# Reading the interface between a minibinder and a DUF2541 protein

The target, a DUF2541 family protein from Sphingomonas: MRTPALLMILVPLLASAPAEAQRRVLWDRVGSTEIREGWTRATIWAPGRQRYREVRLCVTRRALRVNSFTINFPLQPQGRWAHEQVVPLNRTISPGQCSRETWIRGGARDIRQVEIRFARFQGGTRPVVRLEAR

The starting binder, a helical design of 94 residues: MELSAEEQRDLYFYLFSEGMREAAEAGYDTDAVGDALADDPAALEAFIQRAMARLAEEDPEVYRLFREYLRRNPERRFRRIRRFFRREIRRQRQ

Here is the predicted structure of the unmutated complex.
């Protein structure tokens, strides 16, 4: 019977390299919002206390012209870093596409929320905007 | 204690943020949470209580500041917090 090999294979795959490689390559889906008629801004709240080095916005269902987004960080009483980072974009993001990566100033930081400012949505199929970070 | 208007808004936003982050962490649709808070006073009160509890766990120093701030004029200052939360929900959804 050749049973012992299955247990050895599972343990190494879970313990080390695949998880770390996926974390560095794979984007976390931090949150999303569905854009409603008449909106010119929306907020995506970040649930965890994970620290991220870069972010992007991804759009589905309908294109959205994004003017900018603002990354809001937890308050730092004596912080050397601003608690907000404004990212100009001025681009239309097509469904199934994402903005180019934006580095978080000051290294890896927890994200409180991201406010997105966009061209007024006139109605119809609602865009969905997803915040991704790593 | 004496807080400037800016410091009060920062504390109110910190509390609002902790409540919204908790909802996100629990898997709620935070847009739907905002809808409920805007329409239902009881939902708003419950949200404030959960946000206070989360703040006490996450940042005890800021929580103590809030307790001191509220102690002197609790009814008026909770009224201001509720007003700020309703305004912030509207602002985020223009």
């Amino acid at each position: 019977m050749r049973t012992p090999a299955l247990l050895m294979i599972l343990v190494p795959l879970l313990a080390s390299a695949p998880a770390e490689a996926q974390r560095r390559v794979l984007w976390d889906r931090v949150g999303s919002t569905e854009i409603r008629e008449g909106w010119t801004r929306a907020t995506i709240w970040a649930p965890g206390r994970q620290r991220y080095r870069e972010v992007r916005l991804c759009v589905t269902r309908r294109a959205l012209r994004v003017n900018s987004f603002t990354i809001n960080f937890p308050l730092q009483p004596q912080g050397r870093w601003a608690h907000e980072q404004v990212v100009p974009l001025n681009r239309t993001i097509s469904p199934g596409q994402c903005s180019r990566e934006t580095w978080i100033r000051g290294g890896a930081r927890d994200i409180r929320q991201v406010e997105i400012r966009f061209a007024r949505f006139q109605g119809g199929t609602r865009p969905v905007v997803r915040l991704e970070a790593r | 204690m004496e807080l400037s208007a800016e410091e009060q808004r920062d504390l109110y936003f910190y509390l609002f943020s902790e409540g919204m982050r908790e909802a996100a962490e629990a898997g709620y649709d935070t847009d739907a949470v905002g809808d409920a808070l805007a329409d239902d006073p009881a939902a708003l009160e419950a949200f404030i209580q959960r946000a206070m509890a989360r703040l006490a766990e996450e940042d005890p120093e800021v929580y103590r500041l809030f307790r001191e701030y509220l102690r002197r004029n609790p009814e008026r200052r909770f009224r201001r917090i509720r007003r700020f939360f309703r305004r912030e929900i509207r602002r985020q959804r223009q």

The site on the target spans several strands and their neighbouring loops. The strands present aromatic Trp45 and charged Arg41, Arg112, Glu115 and Arg117, while the loops contribute Trp39, Pro47 and Leu75. The binder lays helix 1 across Trp45 and brings its C-terminus to Arg41.

All structures and outcomes here are computed predictions, plausible but untested by experiment. Each step makes one or more replacements in the parent sequence, meaning the best binder so far.

## Helix 1 and the surface around target Trp45

Step 1 is Tyr14Arg + Phe16Leu. In the parent sequence, Tyr14 rests against target Leu75 and Phe16 against target Trp45. Following these replacements, the complex is predicted to be far less stable. No reliable binding pose emerges. Losing the aromatic rings probably removes useful packing, though neither replacement can be blamed alone.

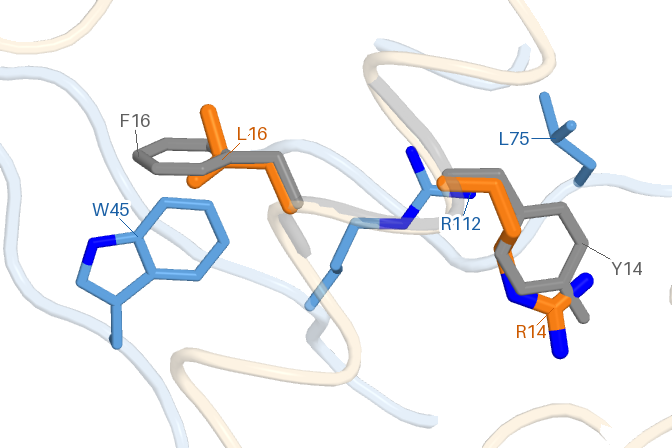
Tyr14Arg + Phe16Leu laid onto the parent's pose near target Trp45, Leu75 and Arg112, with old side chains gray, new ones orange and target residues blue. Throughout, dashed lines are the polar contacts of just the one model drawn; only those that persist from model to model count as bonds in the text.

Step 2, Glu25Ala, shortens a helix 1 side chain that lies against target Pro47. This variant is predicted to be a stronger binder than the parent sequence, and it becomes the new parent. Alanine keeps the proline contact, and binder Asp31 gains a hydrogen bond to the backbone of target Glu34. A methyl group plausibly suits the nonpolar proline ring better than a carboxylate, which prefers water.

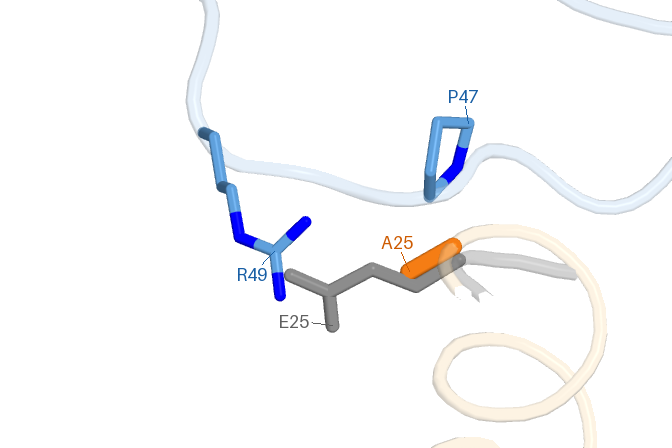
Glu25Ala beside target Pro47 and Arg49.

Step 3 is Ser17Asn + Arg93Gln. Ser17 sits against target Trp45 and Arg112, while Arg93 touches target Trp39 near the similarly charged Arg36. Predicted affinity falls far below that of the parent sequence. The variant cannot be placed with confidence. Asparagine may be too bulky for the serine's space, but its effect cannot be separated from that of Arg93Gln.

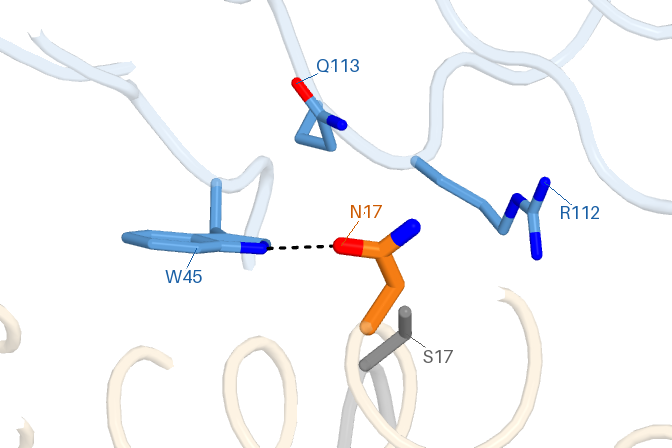
Ser17Asn among target Trp45, Arg112 and Gln113.

## The target loop from Pro74 to Ala82

Step 4, Glu7Gln + Asp10Leu, replaces acidic residues early in helix 1 that have no lasting contact with the target. Computed affinity is higher than the parent's, and both replacements are carried forward. Gln7 and Leu10 now meet target Trp81, and Leu10 also reaches Ala82. Binder Leu3 and Leu11 join them around the tryptophan, although binder Arg21 loses its bonds to target Asp110 and Ile111. Together, the replacements probably give the indole ring an uncharged, greasier surface to settle on.

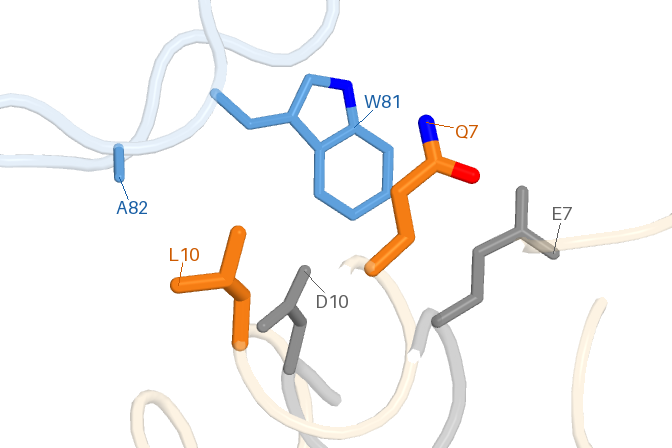
Glu7Gln + Asp10Leu with target Trp81 and Ala82.

Step 5 is Glu61Gln in helix 4, where the glutamate touches target Pro77 and hydrogen-bonds to Gln78. The modelled complex is about equally stable, and the parent sequence is kept. Glutamine makes the same contacts, suggesting that they do not depend on a negative charge.

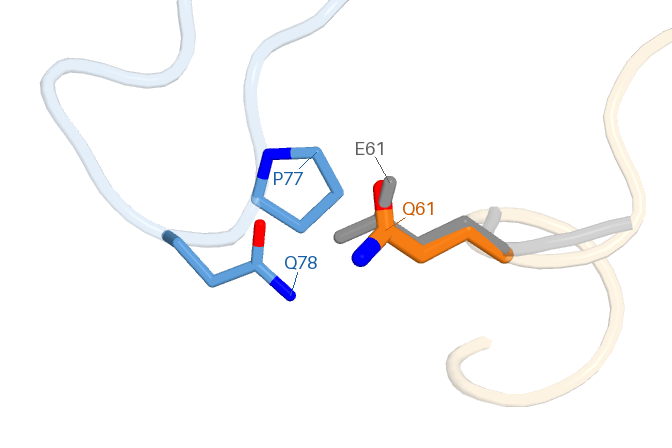
Glu61Gln next to target Pro77 and Gln78.

## The binder's C-terminus and the target's strands

Step 6, Arg91Glu, reverses a charge in helix 5. Arg91 forms a salt bridge with target Glu115 but also lies near target Arg41 and Arg117. The variant is predicted to bind more weakly than the parent sequence. Glu91 pairs with Arg41 instead, which apparently does not repay the loss of Glu115 as a partner. On a patch of mixed charge, a reversal can trade one repulsion for another.

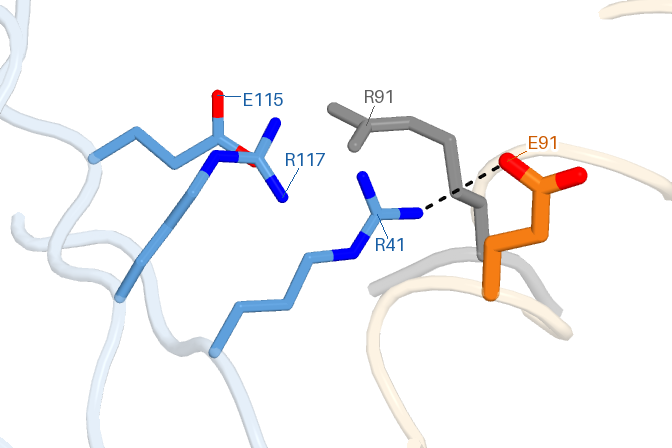
Arg91Glu among target Arg41, Glu115 and Arg117.

Step 7 is Tyr14Asp + Gln94Trp. Tyr14 now nestles against target Pro74, Leu75 and Arg112, hydrogen-bonding to Arg112 and the Leu75 backbone. Gln94 uses its backbone to bond with target Thr40. Expected affinity stands below that of the parent sequence. Asp14 still touches Leu75 and forms a salt bridge with Arg112, but binder Ser17 and Glu18 lose their bonds to that arginine. Trp94 leans on target Gly38 and Trp39, without the Thr40 bonds. Either rearrangement could explain the decline.

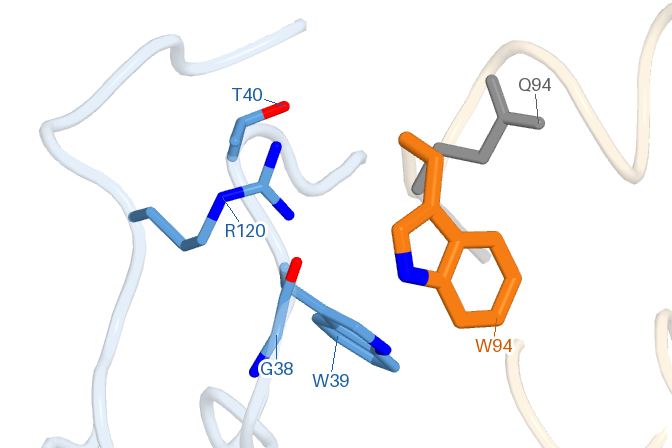
Gln94Trp near target Gly38, Trp39 and Thr40.

Step 8, Met20Leu, alters a helix 1 residue that rests on target Trp45. Predicted affinity is lower than the parent's. Leucine touches the same ring, so the contacts alone give no explanation. Flexible, unbranched methionine may simply fit it more closely.

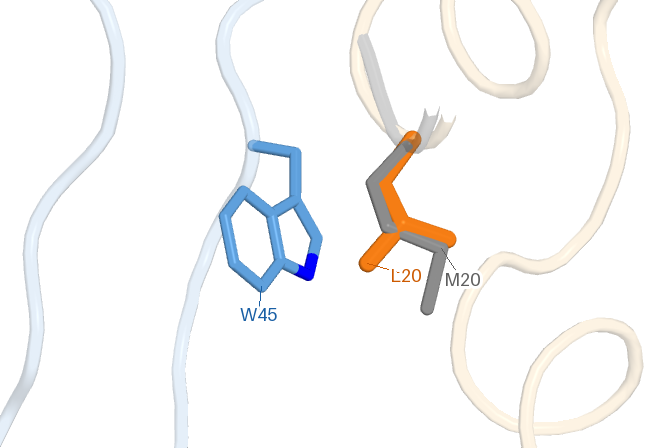
Met20Leu against target Trp45.

## The rim of the site

Step 9 is Gln7Glu + Asp31Gly. Gln7 contacts target Trp81, while Asp31, in helix 2, hydrogen-bonds to target Thr33 and touches Trp39. The resulting complex is predicted to be less stable than the parent's. Glu7 makes no lasting contact, and Gly31 only grazes target Arg36. Both losses may matter, and glycine also tends to loosen helices.

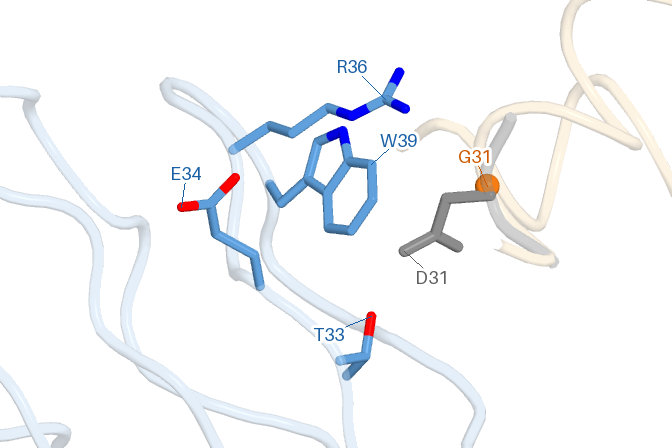
Asp31Gly near target Thr33, Glu34, Arg36 and Trp39.

Step 10, Arg54Tyr, replaces a helix 3 residue that hydrogen-bonds to the backbone of target Pro47. The variant is predicted to be a far weaker binder than the parent sequence. Its position on the target is uncertain. A rigid ring probably cannot reproduce the reach and bonding geometry of arginine.

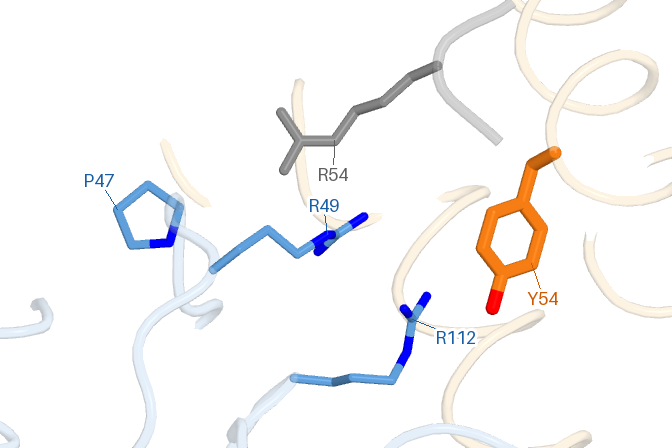
Arg54Tyr laid onto the parent's pose near target Pro47, Arg49 and Arg112.

Step 11 is Leu3Lys + Arg91Glu. Leu3 lies against target Trp81, and Arg91 pairs with target Glu115. Computed affinity stands far below that of the parent sequence. Lys3 has no stable partner, binder Gln7 and Leu10 also leave Trp81, and Glu91 makes only a backbone hydrogen bond to target Arg41. The drop exceeds that for Arg91Glu alone, suggesting that a charge at position 3 disrupts the cluster around Trp81.

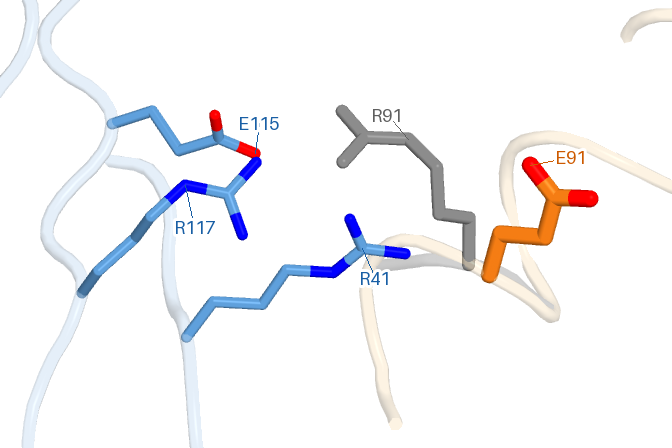
Arg91Glu, from the double replacement, with target Arg41, Glu115 and Arg117.

Step 12 is Glu18Arg + Arg93Lys. Glu18 forms a salt bridge with target Arg112, while Arg93 lies near target Arg36 and bonds through its backbone to Trp39. Predicted affinity is far lower than the parent's, and no dependable pose is found. Placing a positive charge beside Arg112 seems the likelier cause, since lysine preserves the charge at position 93, but neither replacement is tested alone.

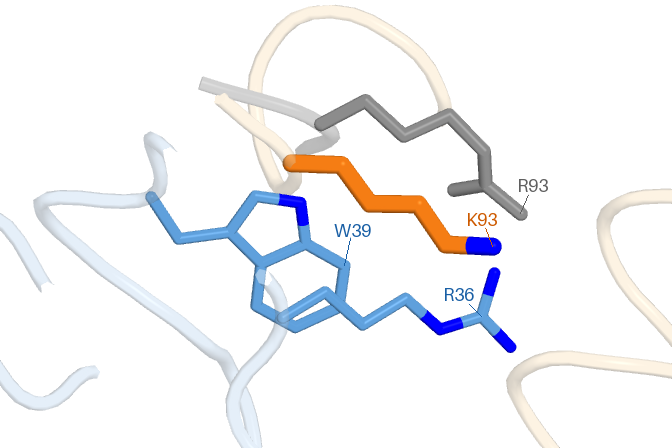
Arg93Lys beside target Arg36 and Trp39.

## Binder helices 2 and 4

Step 13, Ala32Leu, enlarges a helix 2 residue that just brushes target Arg36. The modelled complex is less stable than the parent's. Leu32 finds no consistent contact. Binder Arg21 regains its bonds to target Asp110 and Ile111, but binder Leu3 and Gln7 lose target Trp81, and Leu10 loses Ala82. The extra bulk may shift how the whole binder sits.

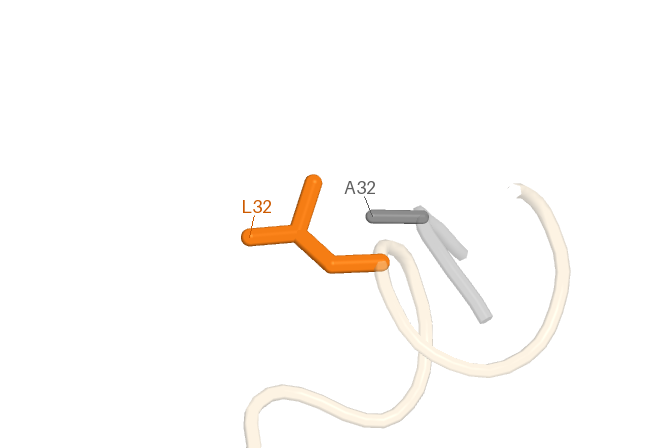
Ala32Leu, with no target residue close enough to draw.

Step 14, Glu61Ser, returns to the glutamate that meets target Pro77 and Gln78. Predicted binding is about the same as for the parent sequence, which is kept. Serine only skims Pro77 and makes no bond to Gln78, so these contacts appear to contribute little.

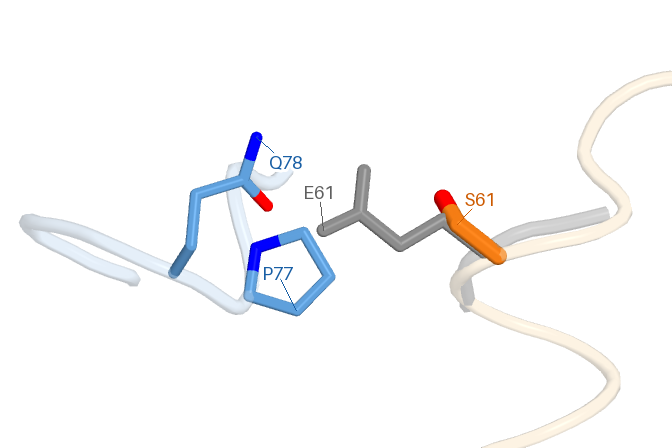
Glu61Ser next to target Pro77 and Gln78.

Step 15 is Thr30Leu + Leu65Phe. Thr30 touches target Trp45, and Leu65 touches target Pro77 and Trp81. Expected affinity stands far below that of the parent sequence. Both larger side chains keep those partners, but hydrogen bonds from binder Asp31 to target Thr33 and from binder Arg93 to target Trp39 disappear. Crowding is possible, though the contacts do not fully explain so large a drop.

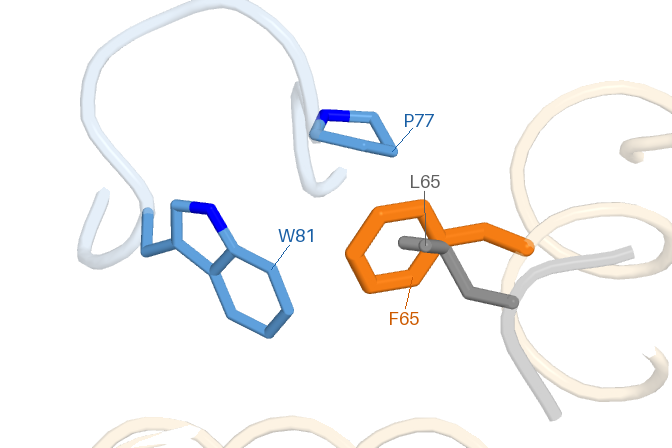
Leu65Phe against target Pro77 and Trp81.

## The target backbone around Ala46

Step 16 is Arg21Ser in helix 1. Arg21 hydrogen-bonds to the backbones of target Ala46, Gly48 and Arg112, despite lying close to the positive charge of Arg112. Predicted affinity is lower than the parent's. Serine retains only the Ala46 bond, and binder Tyr14 loses its backbone bond to Arg112. Arginine's ability to bridge separate stretches of backbone probably outweighs the repulsion.

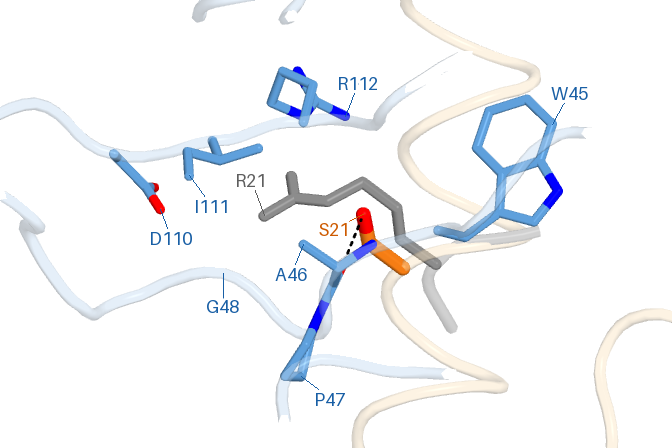
Arg21Ser near target Ala46, Pro47, Gly48 and Arg112.

## The whole interface

The best design carries Glu7Gln + Asp10Leu + Glu25Ala. It is predicted to bind far better than the starting binder, and its interface is modelled with confidence.

Its sequence: MELSAEQQRLLYFYLFSEGMREAAAAGYDTDAVGDALADDPAALEAFIQRAMARLAEEDPEVYRLFREYLRRNPERRFRRIRRFFRREIRRQRQ

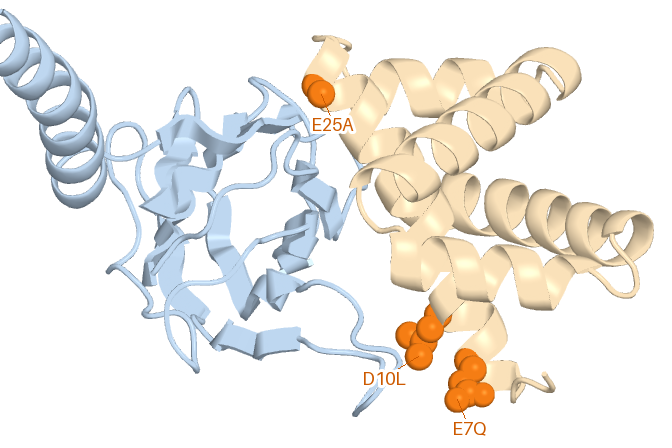
The final complex, with the target pale blue, the binder pale orange and side chains that differ from the start as orange spheres.

The predictions favor a binder that covers target Trp45 and Trp81 with closely fitting, uncharged side chains. Binder Phe13, Phe16, Ser17, Met20 and Thr30 surround Trp45, with methionine preferred over leucine at position 20. Binder Leu3, Gln7, Leu10, Leu11 and Leu65 gather around Trp81, and a small alanine at position 25 suits target Pro47.

Around this packing, they favor aromatic Tyr14 and acidic Glu18 facing target Arg112, long arginines at positions 21 and 54 reaching the target backbone, and Arg91 opposite target Glu115. Binder position 61 tolerates neutral polar residues. The predictions argue against charges at positions facing Trp81, reversed salt bridges and the loss of helix 1 aromatics. They also discourage extra bulk at binder positions 17, 30, 32 and 65, although only position 32 among these is tested on its own.